# Reshaping a minibinder against a SpoIIAA-like protein

The starting design was an 83-residue minibinder that laid its third strand along the sheet edge of a SpoIIAA-like protein from Pontibacter, with its first helix against a target helix.

Target sequence: MKNIYFKNPFVSLYYDKALKIGGAEWQGELQGAEFREAVLLCLYLIDRFELKGWLGDNRKMKSVAPADLQWSMEVFVPQLVESPLLRLANLPSEHEENRQAIDSMVDKCNGSGQQLAIRNFEEKEEAMAWLQEPWEEEKERSSTQQKASQKNALS

Starting binder: MDLAKYKIRISEDSYLKISLDENGNVYIEYIRSGPTDEDFPSLKVTIELIDELSDVEDDLSPETLKEIMEKFSDDYEVEELEV

Modelled complex:
């Protein structure tokens, strides 16, 4: 199976159907139609191919426009929590405001009571190794927590 | 080294560029030269293309990519580019 890469001005996306891992390398000052399209494409890949691991490479991300951050919180986070995804590895941005924006999204995910494991890494190789760890036991735990997460208004 | 390249028109001012390299990797790039009024200008076409590419069981060849592009030419303006 070969790799498929999508790119636009803000993102490079890939997925590996055999490994069940996908990823996005973000860059620049994220805003507008191309940003939102890329976010929806990430969600599509995760759901369509039942990806279990995702690498968010934010190291070259400079900013997210406030309107687009709000949109992401309202659209991206709820769909991510309900997706088949089990592990999300982040490579944090060097820009403070961007790290704060990502932290807000992570906090919203964790507040839902779901078992999606989210970790920050400084090295891509470490993140990829973690995403590839055996996960059968974590898969069962995540399925149980996904049922609980569907009632996140009770958390 | 690209083995094949194609262009699928999205709008008057935008298109998807598709290339296949010698390692079997497929690159899909959304390119626009002007503003867009649509919220998700390339999403539908990109999803359809990814579905077709992901269903190929063997390594993607220039011949198989050509067959996929011919299917897309039923609904979209497709142009083969010089490699």
């Amino acid at each position: 199976m070969k790799n498929i890469y999508f790119k636009n001005p803000f993102v490079s996306l890939y997925y590996d159907k055999a490994l069940k891992i996908g990823g996005a390398e973000w860059q620049g000052e994220l805003q507008g139609a191309e940003f939102r399209e890329a976010v929806l494409l990430c969600l599509y890949l995760i759901d369509r191919f039942e990806l279990k691991g995702w690498l968010g490479d934010n190291r070259k991300m400079k900013s997210v426009a406030p309107a687009d951050l709000q949109w992401s919180m309202e659209v991206f986070v709820p769909q991510l929590v309900e997706s088949p995804l089990l592990r999300l590895a982040n490579l944090p941005s060097e820009h403070e405001e961007n790290r704060q924006a990502i932290d807000s999204m992570v906090d919203k995910c964790n507040g839902s009571g779901q078992q999606l494991a989210i970790r920050n890494f400084e090295e891509k190789e470490e993140a990829m190794a973690w995403l590839q760890e055996p996960w059968e036991e974590e898969k069962e735990r995540s399925s149980t927590q996904q049922k609980a997460s569907q009632k996140n208004a009770l958390s | 080294m690209d083995l094949a390249k194609y262009k699928i028109r999205i709008s008057e001012d935008s298109y998807l560029k598709i290339s296949l390299d010698e390692n079997g990797n497929v690159y899909i790039e959304y390119i626009r030269s002007g503003p867009t009024d649509e919220d998700f200008p390339s999403l539908k076409v990109t999803i359809e293309l990814i579905d077709e590419l992901s269903d190929v069981e063997d390594d993607l060849s220039p011949e198989t990519l050509k067959e996929i592009m011919e299917k897309f030419s039923d609904d979209y303006e497709v142009e083969e580019l010089e490699v």

Binder Val26, Ile28 and Tyr30 paired backbones with target Asn3, Tyr5 and Lys7. Binder Ser42 and Leu43 hydrogen-bonded to target Glu37, and the binder helix covered target Leu41, Tyr44, Leu45 and Phe49.

All structures and scores here were computed, and none was confirmed by experiment. Each mutant was built from the running best and replaced it only if superior.

## Mutant 1

Valine in place of Ser14, proline in place of Phe40 and aspartate in place of Ser54 made the binder superior by the score, and all were kept. Asp54 formed salt bridges with target Lys17 and Arg48, plausibly suiting that positive patch, though its effect was not isolated. Pro40 gave up most of phenylalanine's packing, and position 14 remained outside the interface.

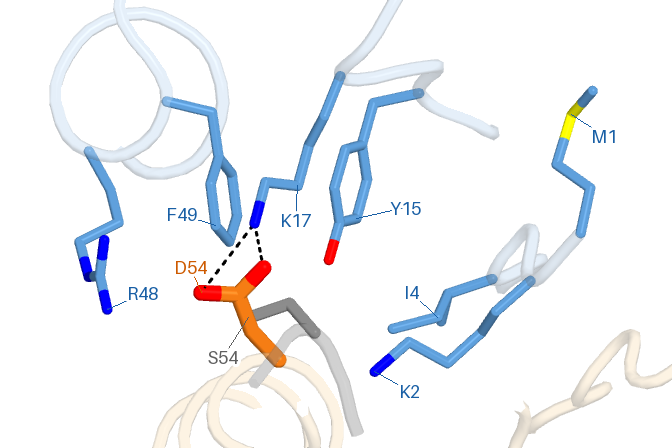
Aspartate (orange) in place of binder Ser54 (gray), with target Lys17, Arg48 and Phe49 in blue. Dashes in these pictures mark polar contacts in a single prediction; the description keeps to bonds found in a majority of the models.

## Mutant 2

With valine in place of Ile28, glycine in place of Arg32 and leucine in place of Pro40, the binder was far inferior by the score. Val28 preserved the strand pairing and Leu40 added packing, while Gly32 lost the salt bridge to target Glu34. Flexible glycine may also have loosened the strand.

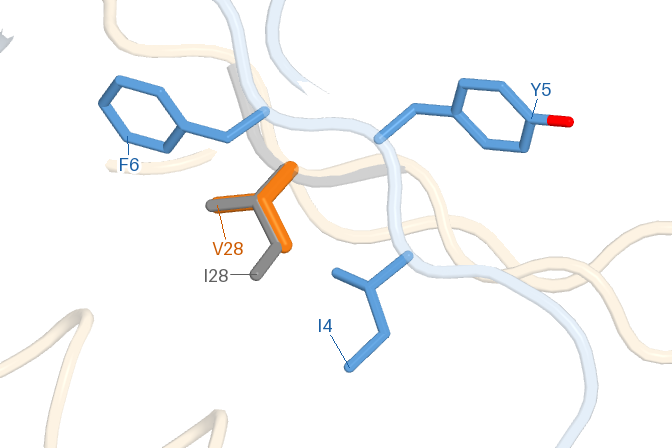
Valine in place of binder Ile28, with target Ile4, Tyr5 and Phe6.

## Mutant 3

Phenylalanine in place of binder Val26 and methionine in place of Ile50 proved inferior by the score. Phe26 added contact with target Ile4, but Met50 traded target Tyr15 and Phe49 for Leu41. Branched isoleucine may fit that hydrophobic patch more closely.

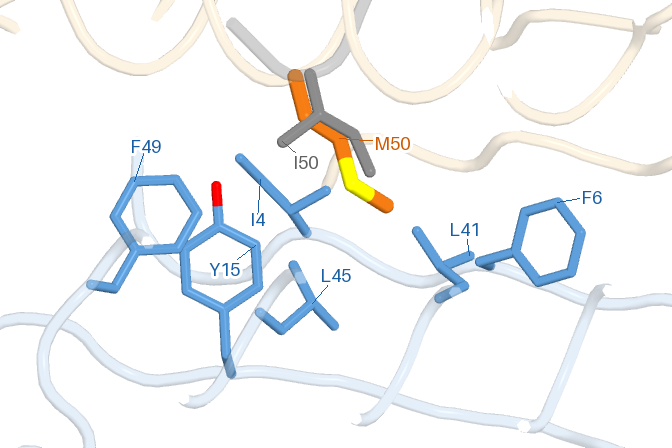
Methionine in place of binder Ile50, with target Tyr15, Leu41, Leu45 and Phe49.

## Mutant 4

Isoleucine in place of binder Thr46 and lysine in place of Ile47 left the score about level, and neither was kept. Position 46 still met target Phe6 and Leu41, and Lys47 still lay against target Tyr44, perhaps because lysine's hydrocarbon stem can stand in for isoleucine.

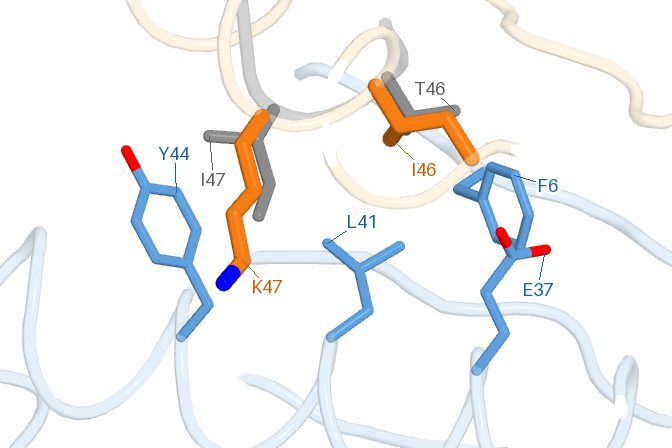
Isoleucine and lysine in place of binder Thr46 and Ile47, with target Phe6, Leu41 and Tyr44.

## Mutant 5

Serine in place of binder Arg32 and leucine in place of Pro40 were superior by the score, giving a new running best. The salt bridge to target Glu34 disappeared, but binder Leu40 settled against target Glu37 and Leu40, where proline had offered little. Mutant 2 shared this leucine, which points to its Gly32, Val28 or both as the liability.

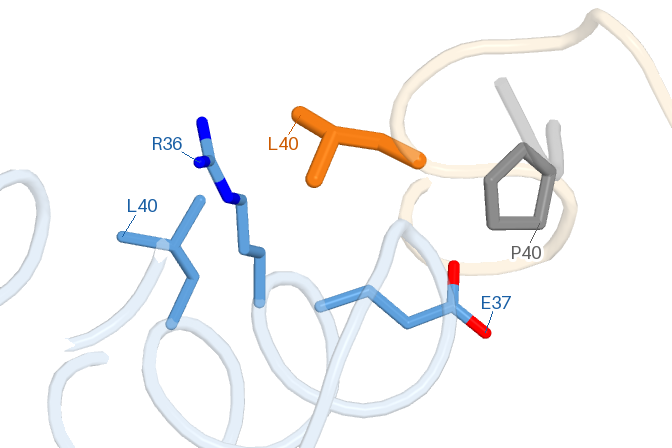
Leucine in place of binder Pro40, with target Arg36, Glu37 and Leu40, the old binder overlaid on the new pose.

## Mutant 6

The binder carrying phenylalanine in place of Tyr30, threonine in place of Ile50 and methionine in place of Leu60 was far inferior by the score. It could not be placed reliably, so its contacts were unknown. Phenylalanine lacks the hydroxyl for bonding to target Glu34, and threonine offers target Leu45 and Phe49 less hydrophobic surface; either might have mattered.

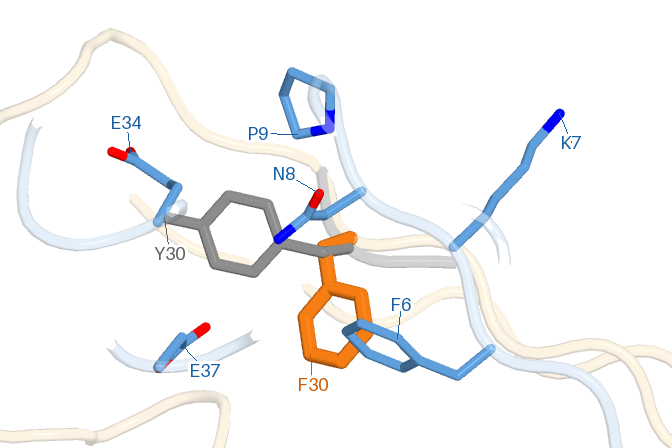
Phenylalanine in place of binder Tyr30, overlaid on the earlier pose, with target Phe6, Pro9 and Glu34.

## Mutant 7

Lysine in place of Pro41, histidine in place of Ser42 and aspartate in place of Val56 left the binder greatly inferior by the score. Lys41 lost proline's packing against target Ala33 and Glu37, and Asp56 let go of target Lys2. His42 still bonded to target Glu37, but the binder backbone no longer did, suggesting a disturbed loop.

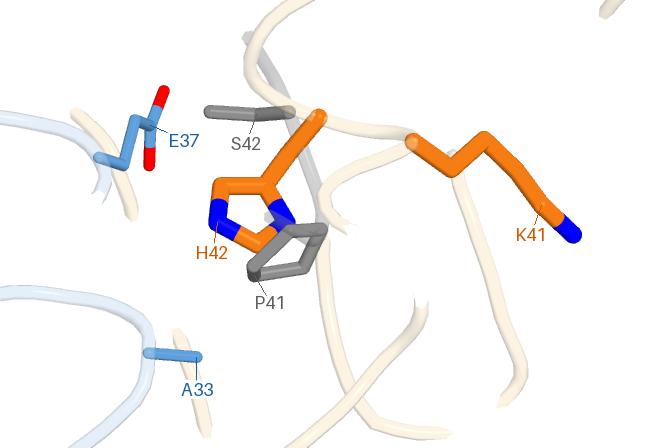
Lysine and histidine in place of binder Pro41 and Ser42, with target Ala33 and Glu37.

## Mutant 8

Next came lysine in place of binder Glu29, arginine in place of Tyr30 and serine in place of Ile50, a combination far inferior by the score. No trustworthy arrangement emerged to explain why. As in mutant 6, positions 30 and 50 changed together, possibly undermining strand and helix packing at once.

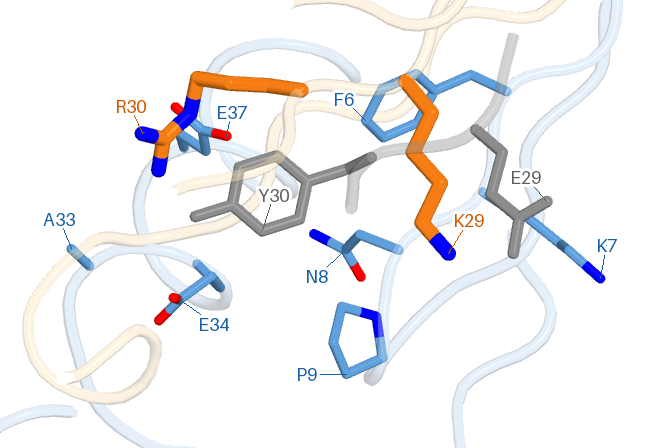
Lysine and arginine in place of binder Glu29 and Tyr30, overlaid on the earlier pose, with target Lys7 and Glu34.

## Mutant 9

Tyrosine in place of binder Thr46, methionine in place of Asp51 and threonine in place of Leu53 were inferior by a wide margin in the score. Tyr46 kept the same partners. Neutral Met51 lost the hydrogen bond to target Tyr44 and the salt bridge to target Arg48, while the shorter Thr53 only grazed target Lys2 and Ile4. These losses may have loosened the helix's hold.

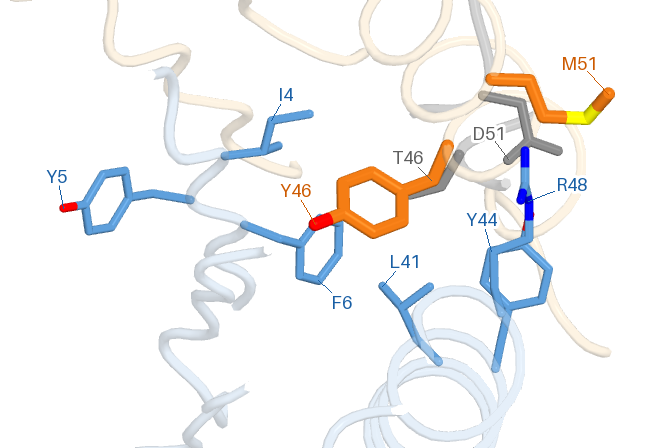
Tyrosine and methionine in place of binder Thr46 and Asp51, with target Phe6, Leu41, Tyr44 and Arg48.

## Mutant 10

With aspartate in place of Ser42, glutamate in place of Leu43 and phenylalanine in place of Leu53, the binder was far inferior by the score. Positions 42 and 43 lost their hydrogen bonds to target Glu37, which probably repelled the new acids. Phe53 stayed against target Ile4 but no longer bonded to target Lys2.

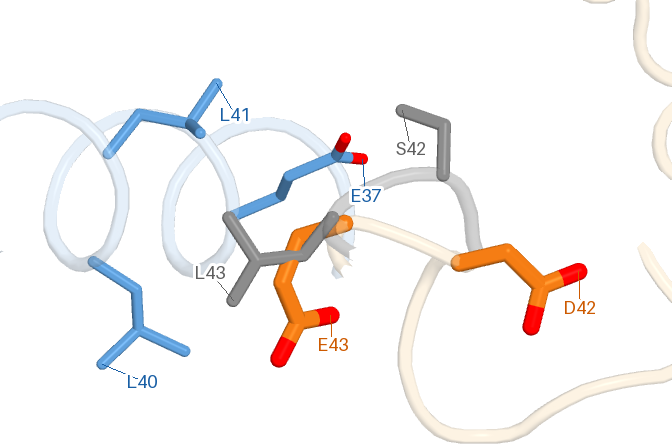
Aspartate and glutamate in place of binder Ser42 and Leu43, with target Glu37, Leu40 and Leu41.

## Mutant 11

Histidine in place of Ser42, with tryptophan in place of both Ile47 and Asp55, gave a binder much inferior by the score. Trp47 still met target Tyr44, and Trp55 found no lasting partner. Position 42 again lost its backbone bond to target Glu37, hinting that small serine fits this turn better.

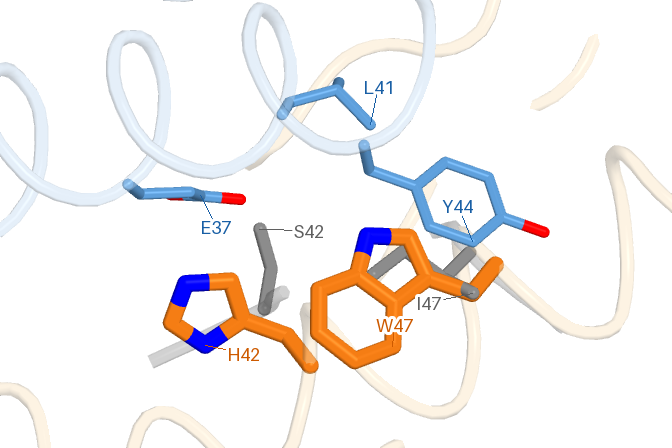
Histidine and tryptophan in place of binder Ser42 and Ile47, with target Glu37 and Tyr44.

## Mutant 12

Leucine in place of binder Ser32, aspartate in place of Leu43 and glutamate in place of Asp58 came out far inferior by the score. Leu32 reached target Glu34 as binder Tyr30 lost hold of it, and Glu58 made no stable contact. Asp43 abandoned target Leu40 and Leu41 and set a negative charge beside target Glu37, a likely penalty.

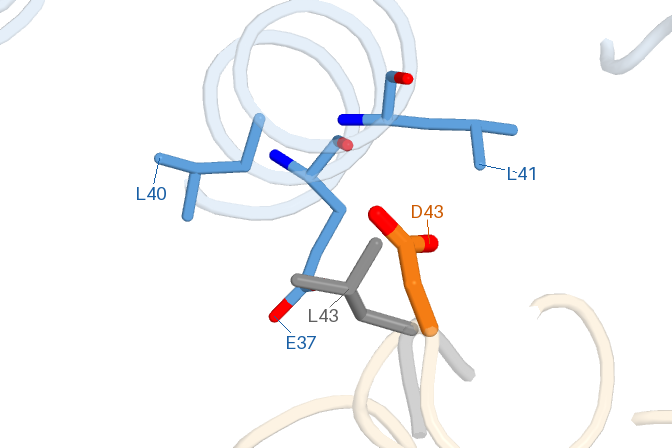
Aspartate in place of binder Leu43, with target Glu37, Leu40 and Leu41.

## Mutant 13

The binder with methionine in place of Leu43, lysine in place of Asp51 and glutamate in place of Val56 was greatly inferior by the score. Though hydrophobic, Met43 lost target Leu40, Leu41 and the backbone bond to Glu37. Lys51 reversed the charge that had paired with target Arg48, probably adding to the cost. Glu56 retained the backbone bond to target Lys2.

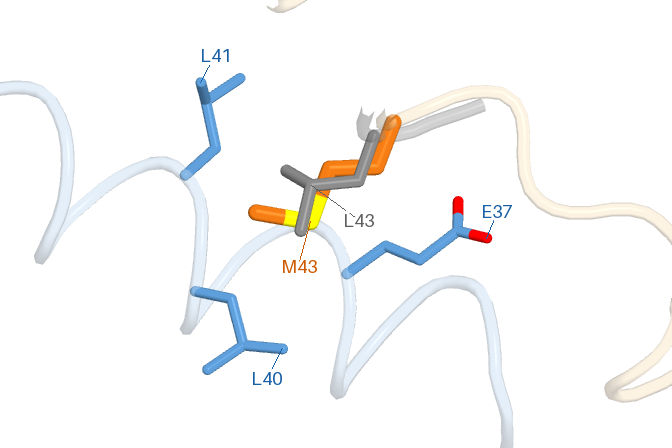
Methionine in place of binder Leu43, with target Glu37, Leu40 and Leu41.

## Mutant 14

Glutamine in place of binder Val26 and asparagine in place of Leu40 were inferior by the score. Gln26 maintained the strand pairing, but polar Asn40 left target Leu40 and only brushed target Glu37. Binder Pro41 lost its packing too, suggesting a less well seated loop.

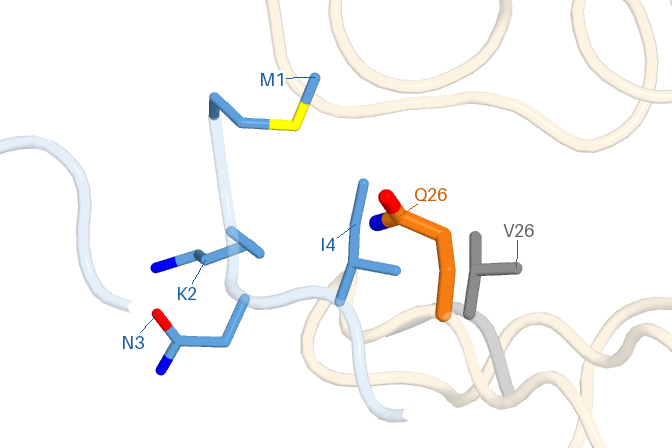
Glutamine in place of binder Val26, with target Asn3 and Ile4.

## Mutant 15

Aspartate in place of Gly24, leucine in place of Tyr27 and tyrosine in place of Ile28 made the binder far inferior by the score. The pairing survived, and the replacements added contact with target Lys2, Lys7 and Ile4, respectively. Some packing vanished elsewhere, but the contacts did not clearly explain so large a drop.

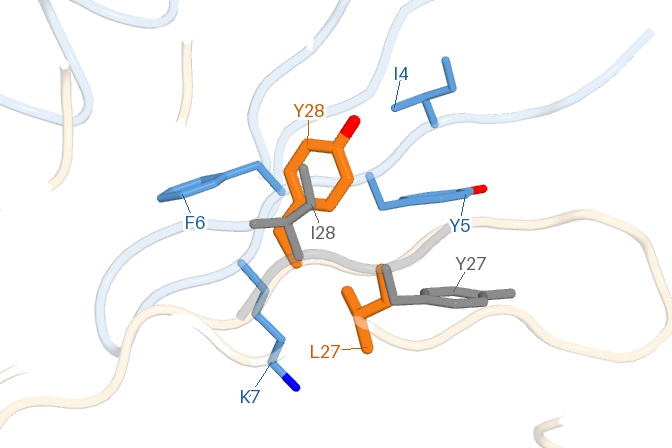
Leucine and tyrosine in place of binder Tyr27 and Ile28, with target Ile4, Tyr5, Phe6 and Lys7.

## Mutant 16

Alanine in place of both binder Tyr30 and Asp55, with isoleucine in place of Leu40, proved inferior by the score. Ala30 kept the backbone pairing but could not reach target Asn8, Pro9 or Glu34, and Ile40 lost target Leu40. Reduced coverage seems the likely cause, since Asp55 had hardly engaged the target.

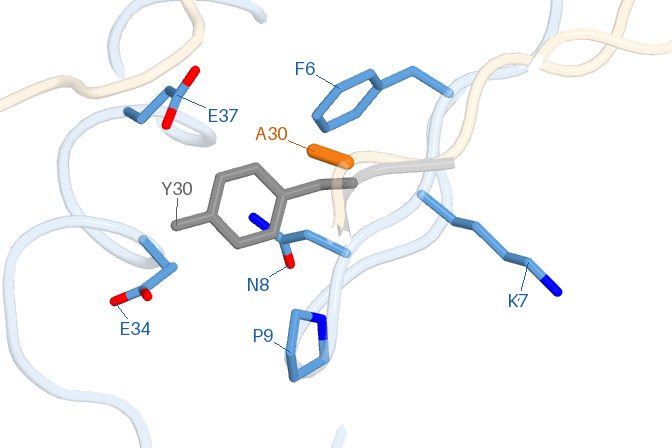
Alanine in place of binder Tyr30, with target Phe6, Asn8, Pro9 and Glu34.

## Mutant 17

Phenylalanine in place of binder Tyr27, arginine in place of Ser32 and glutamate in place of Asp39 were superior by the score and entered the running best. Phe27 lay against target Tyr5 as tyrosine had, and Glu39 merely skimmed target Ala33. Arg32 restored the salt bridge to target Glu34, a plausible but unisolated contribution.

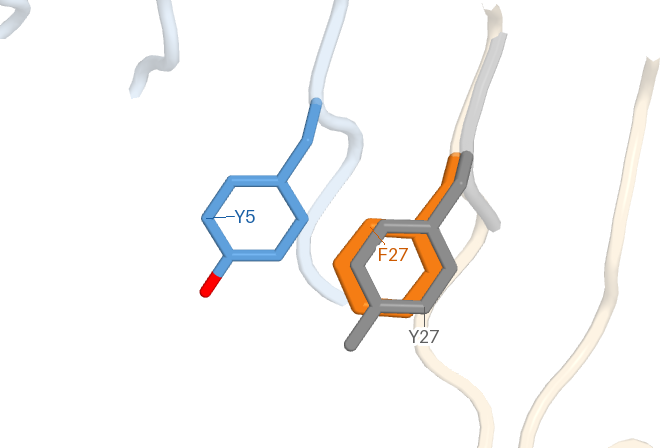
Phenylalanine in place of binder Tyr27, with target Tyr5.

## Mutant 18

With asparagine in place of both binder Gly24 and Asp54, and isoleucine in place of Leu43, the score was essentially unchanged, so the running best stood. Ile43 kept leucine's contacts. Asn54 exchanged the salt bridge to target Lys17 for a hydrogen bond, while Asn24 added bonds to target Lys2 and Asn3. Gains and losses may have cancelled.

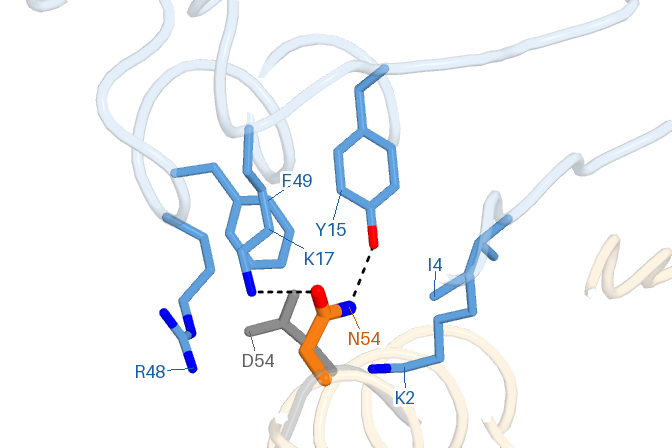
Asparagine in place of binder Asp54, with target Tyr15, Lys17 and Phe49.

## Mutant 19

Phenylalanine in place of binder Ile47 and isoleucine in place of Asp54 were far inferior by the score. Phe47 gained target Leu41 as binder Leu43 lost it. Ile54 rested on target Arg48 and Phe49 but lacked the polar group to bond with target Tyr15 and Lys17, a probable cost.

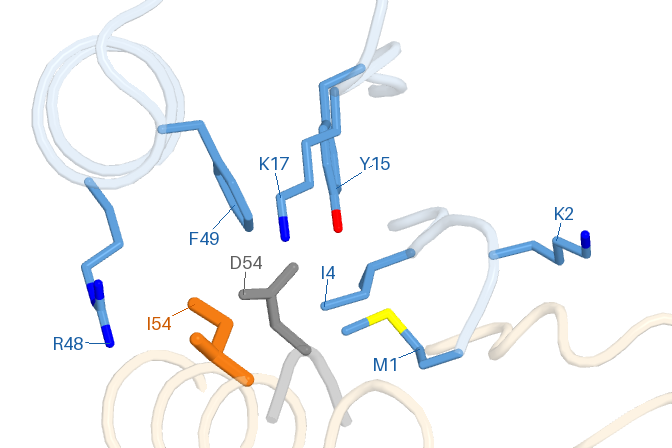
Isoleucine in place of binder Asp54, with target Tyr15, Lys17, Arg48 and Phe49.

## What this target wants from a binder

Mutant 17 was the overall best, far superior to the start by the score, with a confidently predicted interface. It differed from the start in carrying Val14, Phe27, Glu39, Leu40 and Asp54.

Final binder: MDLAKYKIRISEDVYLKISLDENGNVFIEYIRSGPTDEELPSLKVTIELIDELDDVEDDLSPETLKEIMEKFSDDYEVEELEV

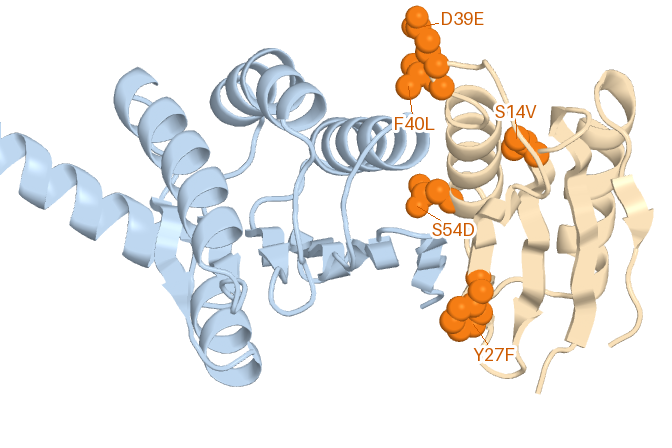
The final complex, with the target pale blue, the binder pale orange and side chains that differ from the start as orange spheres.

Because replacements came in groups, preferences at single positions are inferences. Along the binder strand, the predictions favored backbone pairing at 26, 28 and 30, with isoleucine at 28, an aromatic ring at 27 against target Tyr5, and Tyr30 and Arg32 engaging target Glu34.

In the binder loop, they favored Leu40, Pro41 and a small Ser42 around target Glu37. In the helix, they favored leucine or isoleucine at 43, Ile50 and Leu53 on the hydrophobic surface, Asp51 facing target Tyr44 and Arg48, and aspartate or asparagine at 54 for target Tyr15 and Lys17. Binder positions 46 and 47 tolerated isoleucine and lysine, respectively.

The predictions disfavored binders with acids or histidine at 42, acids or methionine at 43, aromatic bulk at 46 or 47, no acid at 51, isoleucine at 54, or Tyr30 and Ile50 replaced together.